Designing an antibody against a Nitrospinota antibiotic biosynthesis monooxygenase

Target, antibiotic biosynthesis monooxygenase: MVTIGMNYKVIPRKEETFEKACNGVIEAMAGIGGHTESFLYKDVNDGQSYLIASEWSSEDAFNTFCQSDNFKKVTN

Starting antibody Fv, numbered sequentially along each chain: VH: EVKLLESGGGLVKPGGSLKLSCTASGIPISNFEMSWVRQIPEKRLEWVASILLLDTTYYPDSVAGRFTISRDNVRNILYLQMSSLRSEDTALYYCARGFALRYWGQGTLVTVSS VL: DIVMTQAAFSNPVTLGTSASISCRSTKSLLNSFGTNMLYWYLQKPGQSPQLLIYQAKYLFSGVPNRFSSSGSGTDFTLRISRVEAEDVGVYYCAQLLTYPYTFGGGTKLEIK

Predicted complex (target, then binder):
């Protein structure tokens, strides 16, 4: 089991829109094979900086998802 | 370490109301699906409520209209407001965090009896 | 509603041998991604349930690799190689494919 971290810097005043979009994607990801759980973290010292932590059964499972049509469906 | 602790259970008469609380430590509940699952003593488990990341709520028909799941993200507390209680609602009530019901509390006992 | 069915008791096993626990659903648990939304939990005596296996396939973190799951669609099996005394408890399957989420009745693991 591995945890993948992805950092984002959000344009000012787009924070709420970004949070809602990310949480929608995280909800949709619950059924993707090998995906365990994902979390959206906001930096306590910088309100425009975010981390998405994503737990997967293996690094290969995550990489396969990122190259799949399912990645396109979930992220669009 | 994630810890979930339920409270607010007790003895209540049919038709009564009770509000359960689940305090969480170690991680914010605001960014997770949260659920209530009940267990009739030494018997089956029954899912009774979920609240999703975008605050959409779901219930089975057995409790819909009588139970309300909610949360206070500032205090990091999950709630279950129960009303119009029936004897078949007697159970040990667990809160659980995450879609896969990954973390469970120890449960709080609700007894609905005359 | 999807009904999940388990036998109430496993066949008794000797410590150090293997055990199998079956679970059946009234509908396929495959989602549109091709993933089985079947989950296994263990409830040890006096404890709350703990997740063992997710998506009918993956071992949850910290769970010994002597636990495994097989099956797809409507028929699933949890297997425990080299059963240990700490494995005693009730094993539940659950479907998390569609609301209402539903659990099997639980299978109690018996040791000879």
């Amino acid at each position: 089991m591995v945890t993948i971290g992805m950092n984002y810097k959000v344009i000012p005043r787009k924070e709420e829109t970004f949070e809602k979009a990310c949480n929608g994607v995280i909800e949709a990801m619950a059924g993707i094979g090998g995906h365990t759980e994902s979390f959206l973290y906001k930096d306590v010292n910088d309100g425009q900086s975010y981390l998405i932590a994503s737990e997967w059964s293996s690094e290969d499972a995550f990489n396969t998802f990122c190259q799949s049509d399912n990645f396109k469906k979930v992220t669009n | 370490e994630v810890k979930l602790l339920e409270s607010g259970g007790g003895l209540v008469k049919p038709g009564g109301s009770l509000k359960l609380s689940c305090t969480a430590s170690g991680i914010p509940i605001s960014n997770f699906e949260m659920s209530w699952v009940r267990q009739i003593p030494e018997k089956r488990l029954e899912w009774v409520a979920s609240i999703l990341l975008l605050d959409t709520t779901y219930y089975p028909d057995s409790v819909a209209g009588r139970f309300t799941i909610s949360r206070d993200n500032v205090r990091n507390i999950l709630y279950l407001q129960m009303s119009s209680l029936r004897s078949e609602d007697t159970a040990l009530y667990y809160c659980a965090r995450g879609f896969a019901l990954r973390y469970w509390g120890q449960g709080t006992l609700v007894t609905v009896s005359s | 509603d999807i009904v999940m069915t388990q036998a109430a008791f496993s066949n008794p096993v000797t410590l150090g041998t293997s055990a199998s626990i079956s679970c059946r659903s009234t509908k396929s648990l495959l989602n549109s991604f091709g993933t089985n939304m079947l989950y296994w939990y263990l409830q040890k005596p006096g404890q709350s349930p703990q997740l063992l296996i997710y998506q009918a396939k993956y071992l949850f973190s910290g769970v010994p690799n002597r636990f495994s799951s097989s099956g797809s669609g409507t028929d699933f099996t949890l297997r425990i190689s080299r059963v240990e005394a700490e494995d005693v408890g009730v094993y539940y399957c659950a479907q998390l494919l569609t609301y209402p989420y539903t659990f099997g009745g639980g299978t109690k693991l018996e040791i000879k």

All structures and binding outcomes here are computed predictions, not lab measurements.

1. Problem: Heavy-chain I27Y and L52G would impair recognition of the target. True? Solution: Not true; predicted recognition improves. In CDR-H1, I27 grazes target Y41, while Y27 finds no steady partner. In CDR-H2, glycine gives up most of L52's packing against target E27, which heavy-chain L54 also releases. These contacts don't explain the gain. The mutant becomes the parent, the best design so far and the base for further swaps.

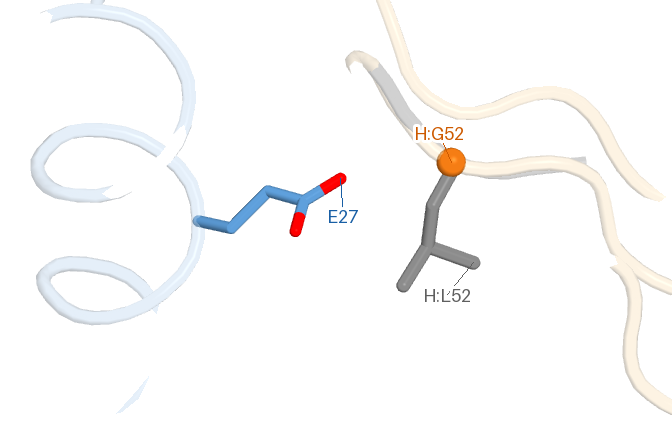
Heavy-chain L52G beside target E27, with the old side chain gray, the new orange and target residues blue. Throughout, dashed lines are the polar contacts of just the one model drawn; the text counts only contacts that most of the models share.

2. Problem: Could heavy-chain F99W with light-chain T35V boost binding? Solution: No, predicted binding drops. In CDR-H3, W99 rests on target A30 as F99 does. In CDR-L1, valine still touches target G33 but lacks threonine's hydroxyl and loses the hydrogen bonds to the target's G31 and G33 backbone. Either swap could be responsible, and the parent stays.

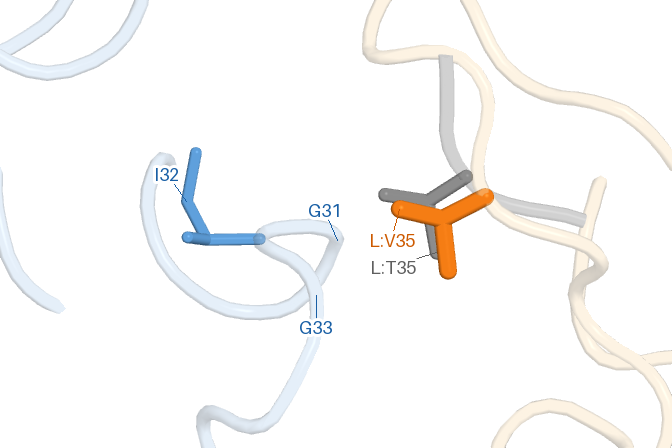
Light-chain T35V with target G31, I32 and G33.

3. Problem: Where does light-chain F33Y, M37L and Y58Q land relative to the parent? Solution: Far below it, with no reliable pose predicted. In the parent, F33 lies against target G31, I32, N70, K73 and V74, and M37 touches target G31. Y58, in CDR-L2, covers target G33, G34 and S57. Glycines leave backbone exposed, so losing a flat ring there may be costly.

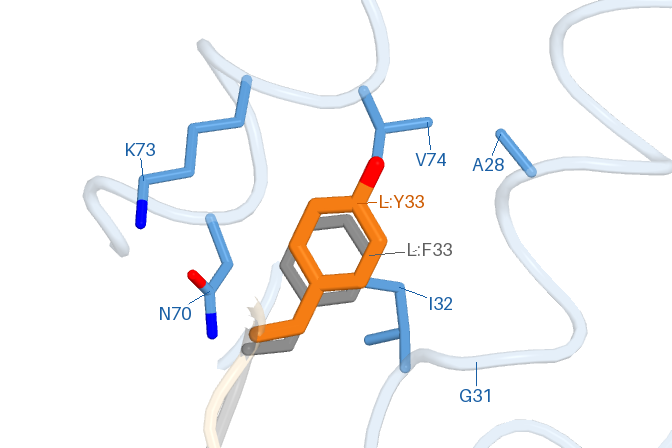
Light-chain F33Y with target G31, I32, N70, K73 and V74.

4. Problem: Do light-chain T35M and Y54T improve complementarity? Solution: No, modelled binding is far worse and the pose uncertain. Methionine cannot repeat T35's side-chain hydrogen bonding. Framework residue Y54 touches and hydrogen-bonds to target T36, and threonine is probably too short to do the same.

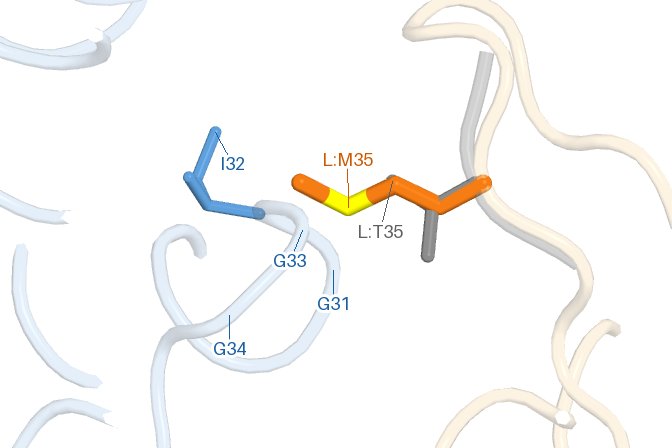
Light-chain T35M near target G31 to G34, overlaid on the parent's pose.

5. Problem: Do heavy-chain L54R and light-chain Y58L strengthen the hold on the target? Solution: No, it is predicted to weaken greatly, with no dependable pose. L54 sits against target K20 and N23, where arginine might meet charge repulsion. Leucine at 58 removes both the ring and the hydroxyl beside target G34.

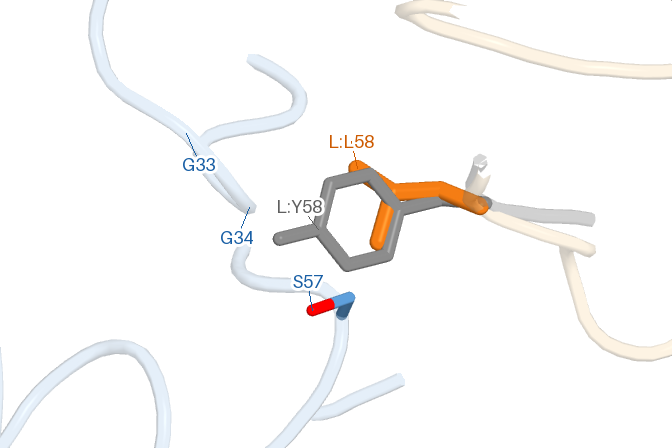
Light-chain Y58L near target G33, G34 and S57, overlaid on the parent's pose.

6. Problem: Do heavy-chain L53Q and light-chain Y58F help or hurt? Solution: They hurt badly in the prediction, leaving the pose unresolved. L53 nestles against target N23, I26 and E27, a helix surface that may prefer a compact hydrophobic group to an amide. F58 retains a ring but lacks the hydroxyl. Their separate effects are unknown.

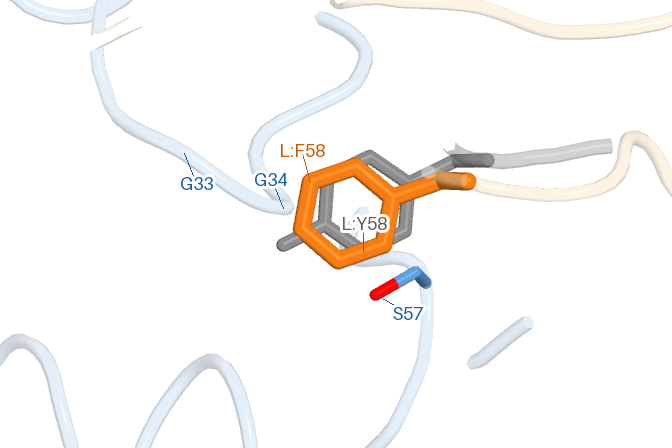
Light-chain Y58F with target G33, G34 and S57.

7. Problem: Heavy-chain F99Y and light-chain Q55N would impair recognition. True? Solution: True, predicted recognition falls sharply and no convincing pose emerges. Q55, in CDR-L2, hydrogen-bonds to the backbone of target A30, I32 and G34, and the shorter asparagine may not reach. Y99 also adds a hydroxyl where F99 meets nonpolar target A30.

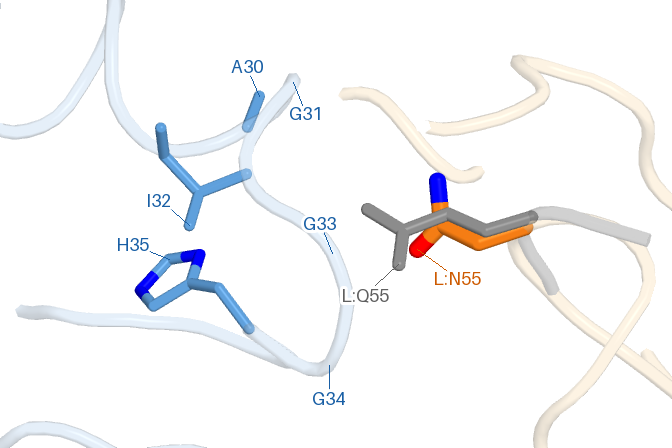
Light-chain Q55N near target A30 to H35, overlaid on the parent's pose.

8. Problem: Could heavy-chain G52K with light-chain F33K and Y58Q boost binding? Solution: No, expected binding is far lower, without a trustworthy pose. G52 only brushes target E27, which lysine could in principle pair with. However, the mutant removes two rings from the target's glycine-rich loop and adds positive charge near target K73.

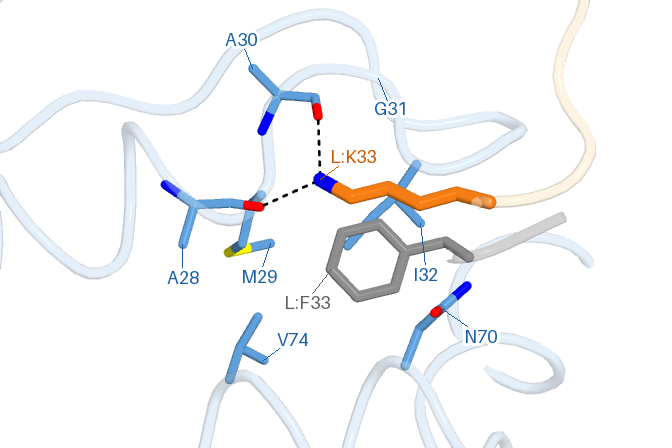
Light-chain F33K with target A28 to I32, N70 and V74.

9. Problem: Where does heavy-chain L53F and L54F with light-chain Y58L land? Solution: Far below the parent, with the predicted placement in doubt. Both heavy-chain leucines lie on the target helix around N23, where phenylalanines may be too bulky. The loss of Y58 could equally explain the drop.

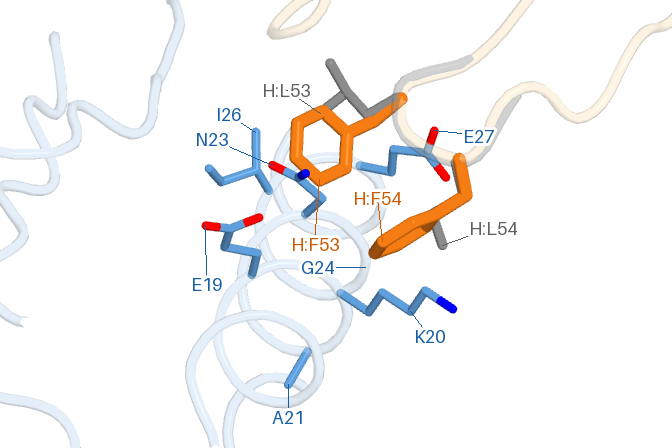
Heavy-chain L53F and L54F near target K20, N23, I26 and E27, overlaid on the parent's pose.

10. Problem: Do heavy-chain A100H and light-chain F33Y and T35Y improve complementarity? Solution: Yes, predicted binding improves. A100 has no steady contact, whereas H100 touches target T36 and hydrogen-bonds to the backbone of target H35. Neighbouring heavy-chain F99 now also reaches target I26, E27 and H35. Y33 keeps F33's contacts, and Y35 trades threonine's hydrogen bonds for packing on target I32 and G33. Broader packing may outweigh the losses, which include heavy-chain R97's salt bridge to target E37 and light-chain Y58's hydrogen bond to target G34. All three swaps enter the new parent.

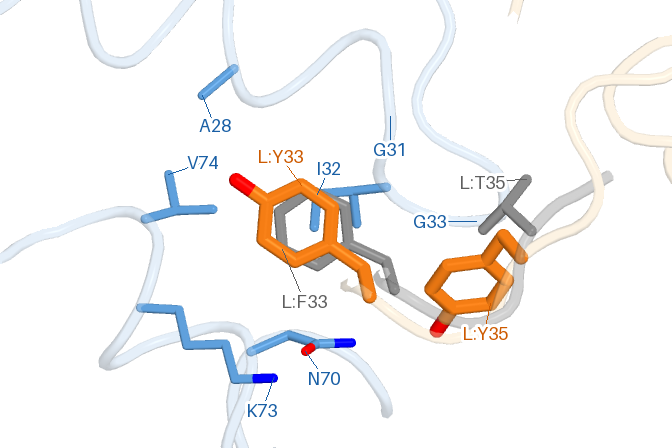
Light-chain F33Y and T35Y with target G31 to G33, N70, K73 and V74.

11. Problem: Do heavy-chain N31Y and F99N with light-chain Y58T strengthen the hold? Solution: No, the computed hold is much weaker and no pose is credible. N31 only skims the target strand from E37 to Y41. F99 and Y58 each cover a broad patch, which small polar replacements probably cannot fill.

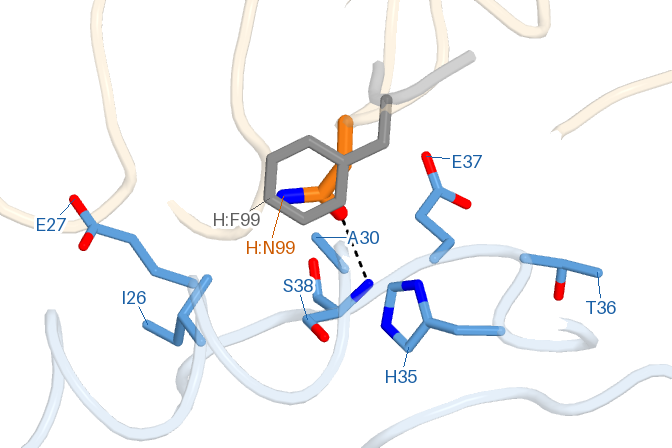
Heavy-chain F99N with target I26, E27, A30 and H35 to S38.

12. Problem: Do light-chain Q55Y and Y58F help or hurt? Solution: They hurt greatly, and the modelled pose becomes unreliable. A rigid ring probably cannot reproduce the Q55 amide's hydrogen bonds to the target loop. F58 again removes the hydroxyl from the ring covering target G33, G34 and S57.

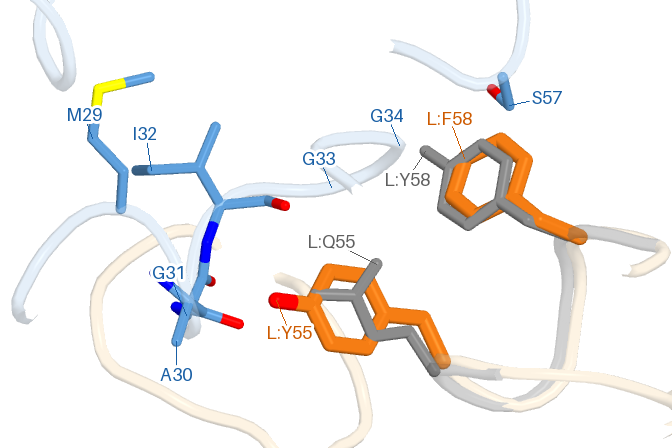
Light-chain Q55Y and Y58F near target M29 to G34 and S57, overlaid on the parent's pose.

13. Problem: Light-chain Q55Y and Y58G would impair recognition. True? Solution: True, predicted recognition is far poorer, again without a settled pose. Emptying position 58 does not rescue tyrosine at 55, and the mutant gives up both the amide and the ring that hold the target loop around G34.

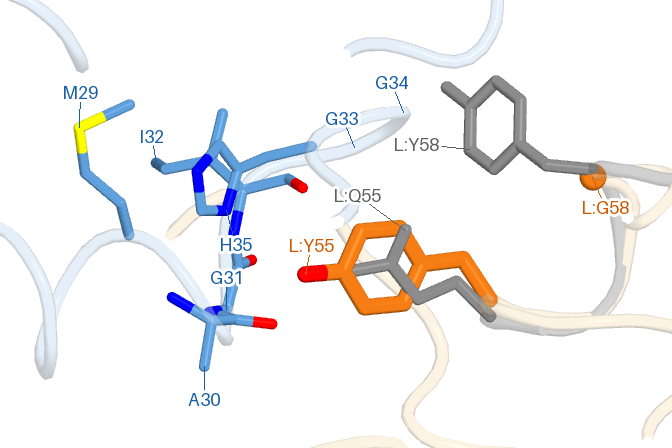
Light-chain Q55Y and Y58G near target M29 to H35, overlaid on the parent's pose.

14. Problem: Could heavy-chain F99D with light-chain Y35N boost binding? Solution: No, predicted binding falls steeply. D99 keeps only target A30 from F99's wide footprint and brings negative charge near target E27 and E37. N35 exchanges packing on target I32 and G33 for a hydrogen bond to the target's G31 backbone. Heavy-chain R97 regains its salt bridge, but polar contacts seem a poor substitute for these rings.

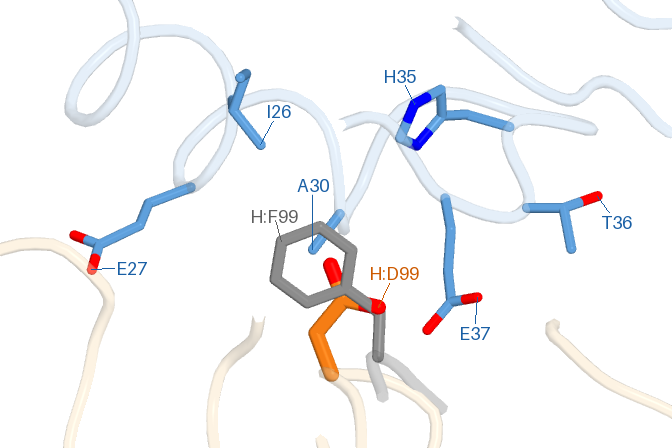
Heavy-chain F99D with target I26, E27, A30 and H35 to E37.

15. Problem: Where does light-chain M37L and Y54R land? Solution: Far below the parent, with no clear binding mode predicted. Y54 lies on target G34 and hydrogen-bonds to its backbone and to target T36, an arrangement flexible arginine may not match. Branched leucine may also fit target G31 less well than methionine.

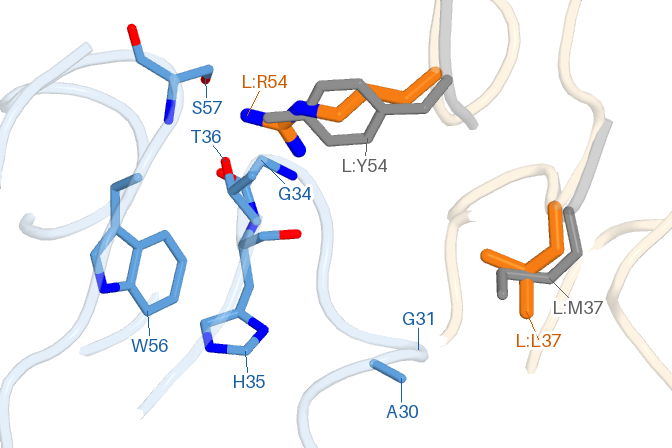
Light-chain Y54R and M37L near target A30, G31 and G34 to T36, overlaid on the parent's pose.

16. Problem: Do heavy-chain F32Q and light-chain K57E improve complementarity? Solution: Yes, modelled binding improves. In CDR-H1, Q32 keeps F32's contact with target F39 but releases target E37, while heavy-chain N31 gains a hydrogen bond to the target's L40 backbone. Neither lysine nor glutamate at 57 steadily touches the target. The smaller Q32 may let its loop settle, though neither swap is tested alone. Both join the parent.

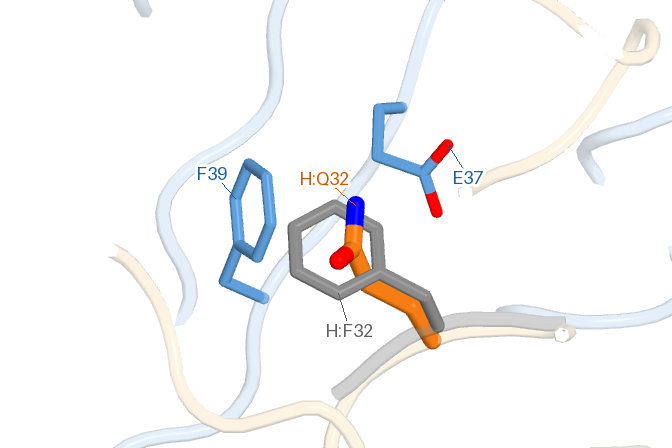
Heavy-chain F32Q with target E37 and F39.

17. Problem: Do heavy-chain L54Y and light-chain Y58Q strengthen the hold? Solution: No, the predicted hold is far weaker. Heavy-chain Y54 keeps leucine's contact with target N23, adds target E27 and hydrogen-bonds to the target's K20 and G24 backbone. Q58 hydrogen-bonds to target S57 but leaves target G33, and light-chain Y54 loses its bond to target G34. The new bonds apparently cannot offset a looser grip on the loop.

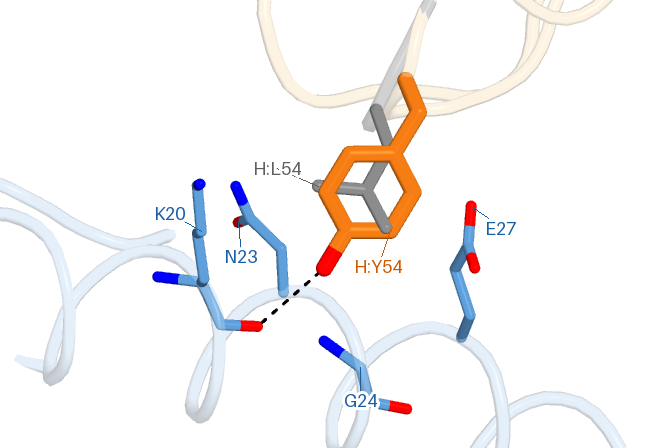
Heavy-chain L54Y with target K20, N23, G24 and E27.

The best design is mutant 16, predicted to bind far better than the start and with a confident interface. It carries heavy-chain I27Y, F32Q, L52G and A100H, plus light-chain F33Y, T35Y and K57E. Here heavy-chain Y27 does reach target F39 and Y41.

Final sequence: VH: EVKLLESGGGLVKPGGSLKLSCTASGYPISNQEMSWVRQIPEKRLEWVASIGLLDTTYYPDSVAGRFTISRDNVRNILYLQMSSLRSEDTALYYCARGFHLRYWGQGTLVTVSS VL: DIVMTQAAFSNPVTLGTSASISCRSTKSLLNSYGYNMLYWYLQKPGQSPQLLIYQAEYLFSGVPNRFSSSGSGTDFTLRISRVEAEDVGVYYCAQLLTYPYTFGGGTKLEIK

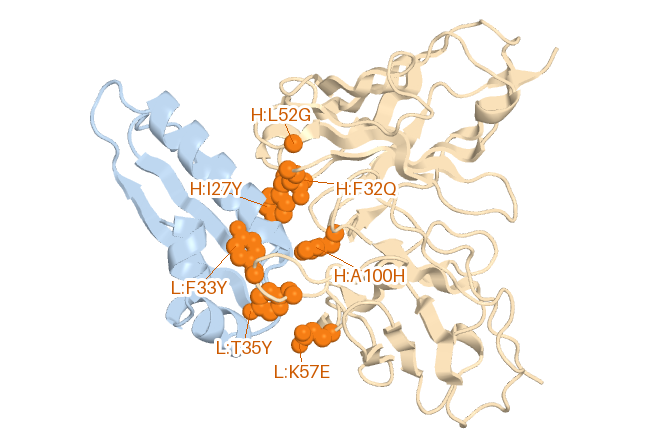
The final complex, target pale blue and binder pale orange, with side chains changed from the start as orange spheres.

What does this target want? The predictions favor flat rings and backbone hydrogen bonds around its G31 to G34 loop. The light chain supplies these through tyrosines at 33, 35, 54 and 58 and glutamine at 55, with methionine at 37 alongside. On the heavy chain, they favor leucines at 53 and 54 against the target helix, phenylalanine at 99 with histidine at 100, arginine at 102 paired with target E37, and Y27, N31 and Q32 along the target's F39 to Y41 strand.

They disfavor replacing heavy-chain F99 or light-chain M37, Y54, Q55 or Y58, and especially trading rings for small polar side chains. Every mutant lacking light-chain Y58 is predicted to be far worse. Since swaps always come in groups, these preferences remain inferences about each position.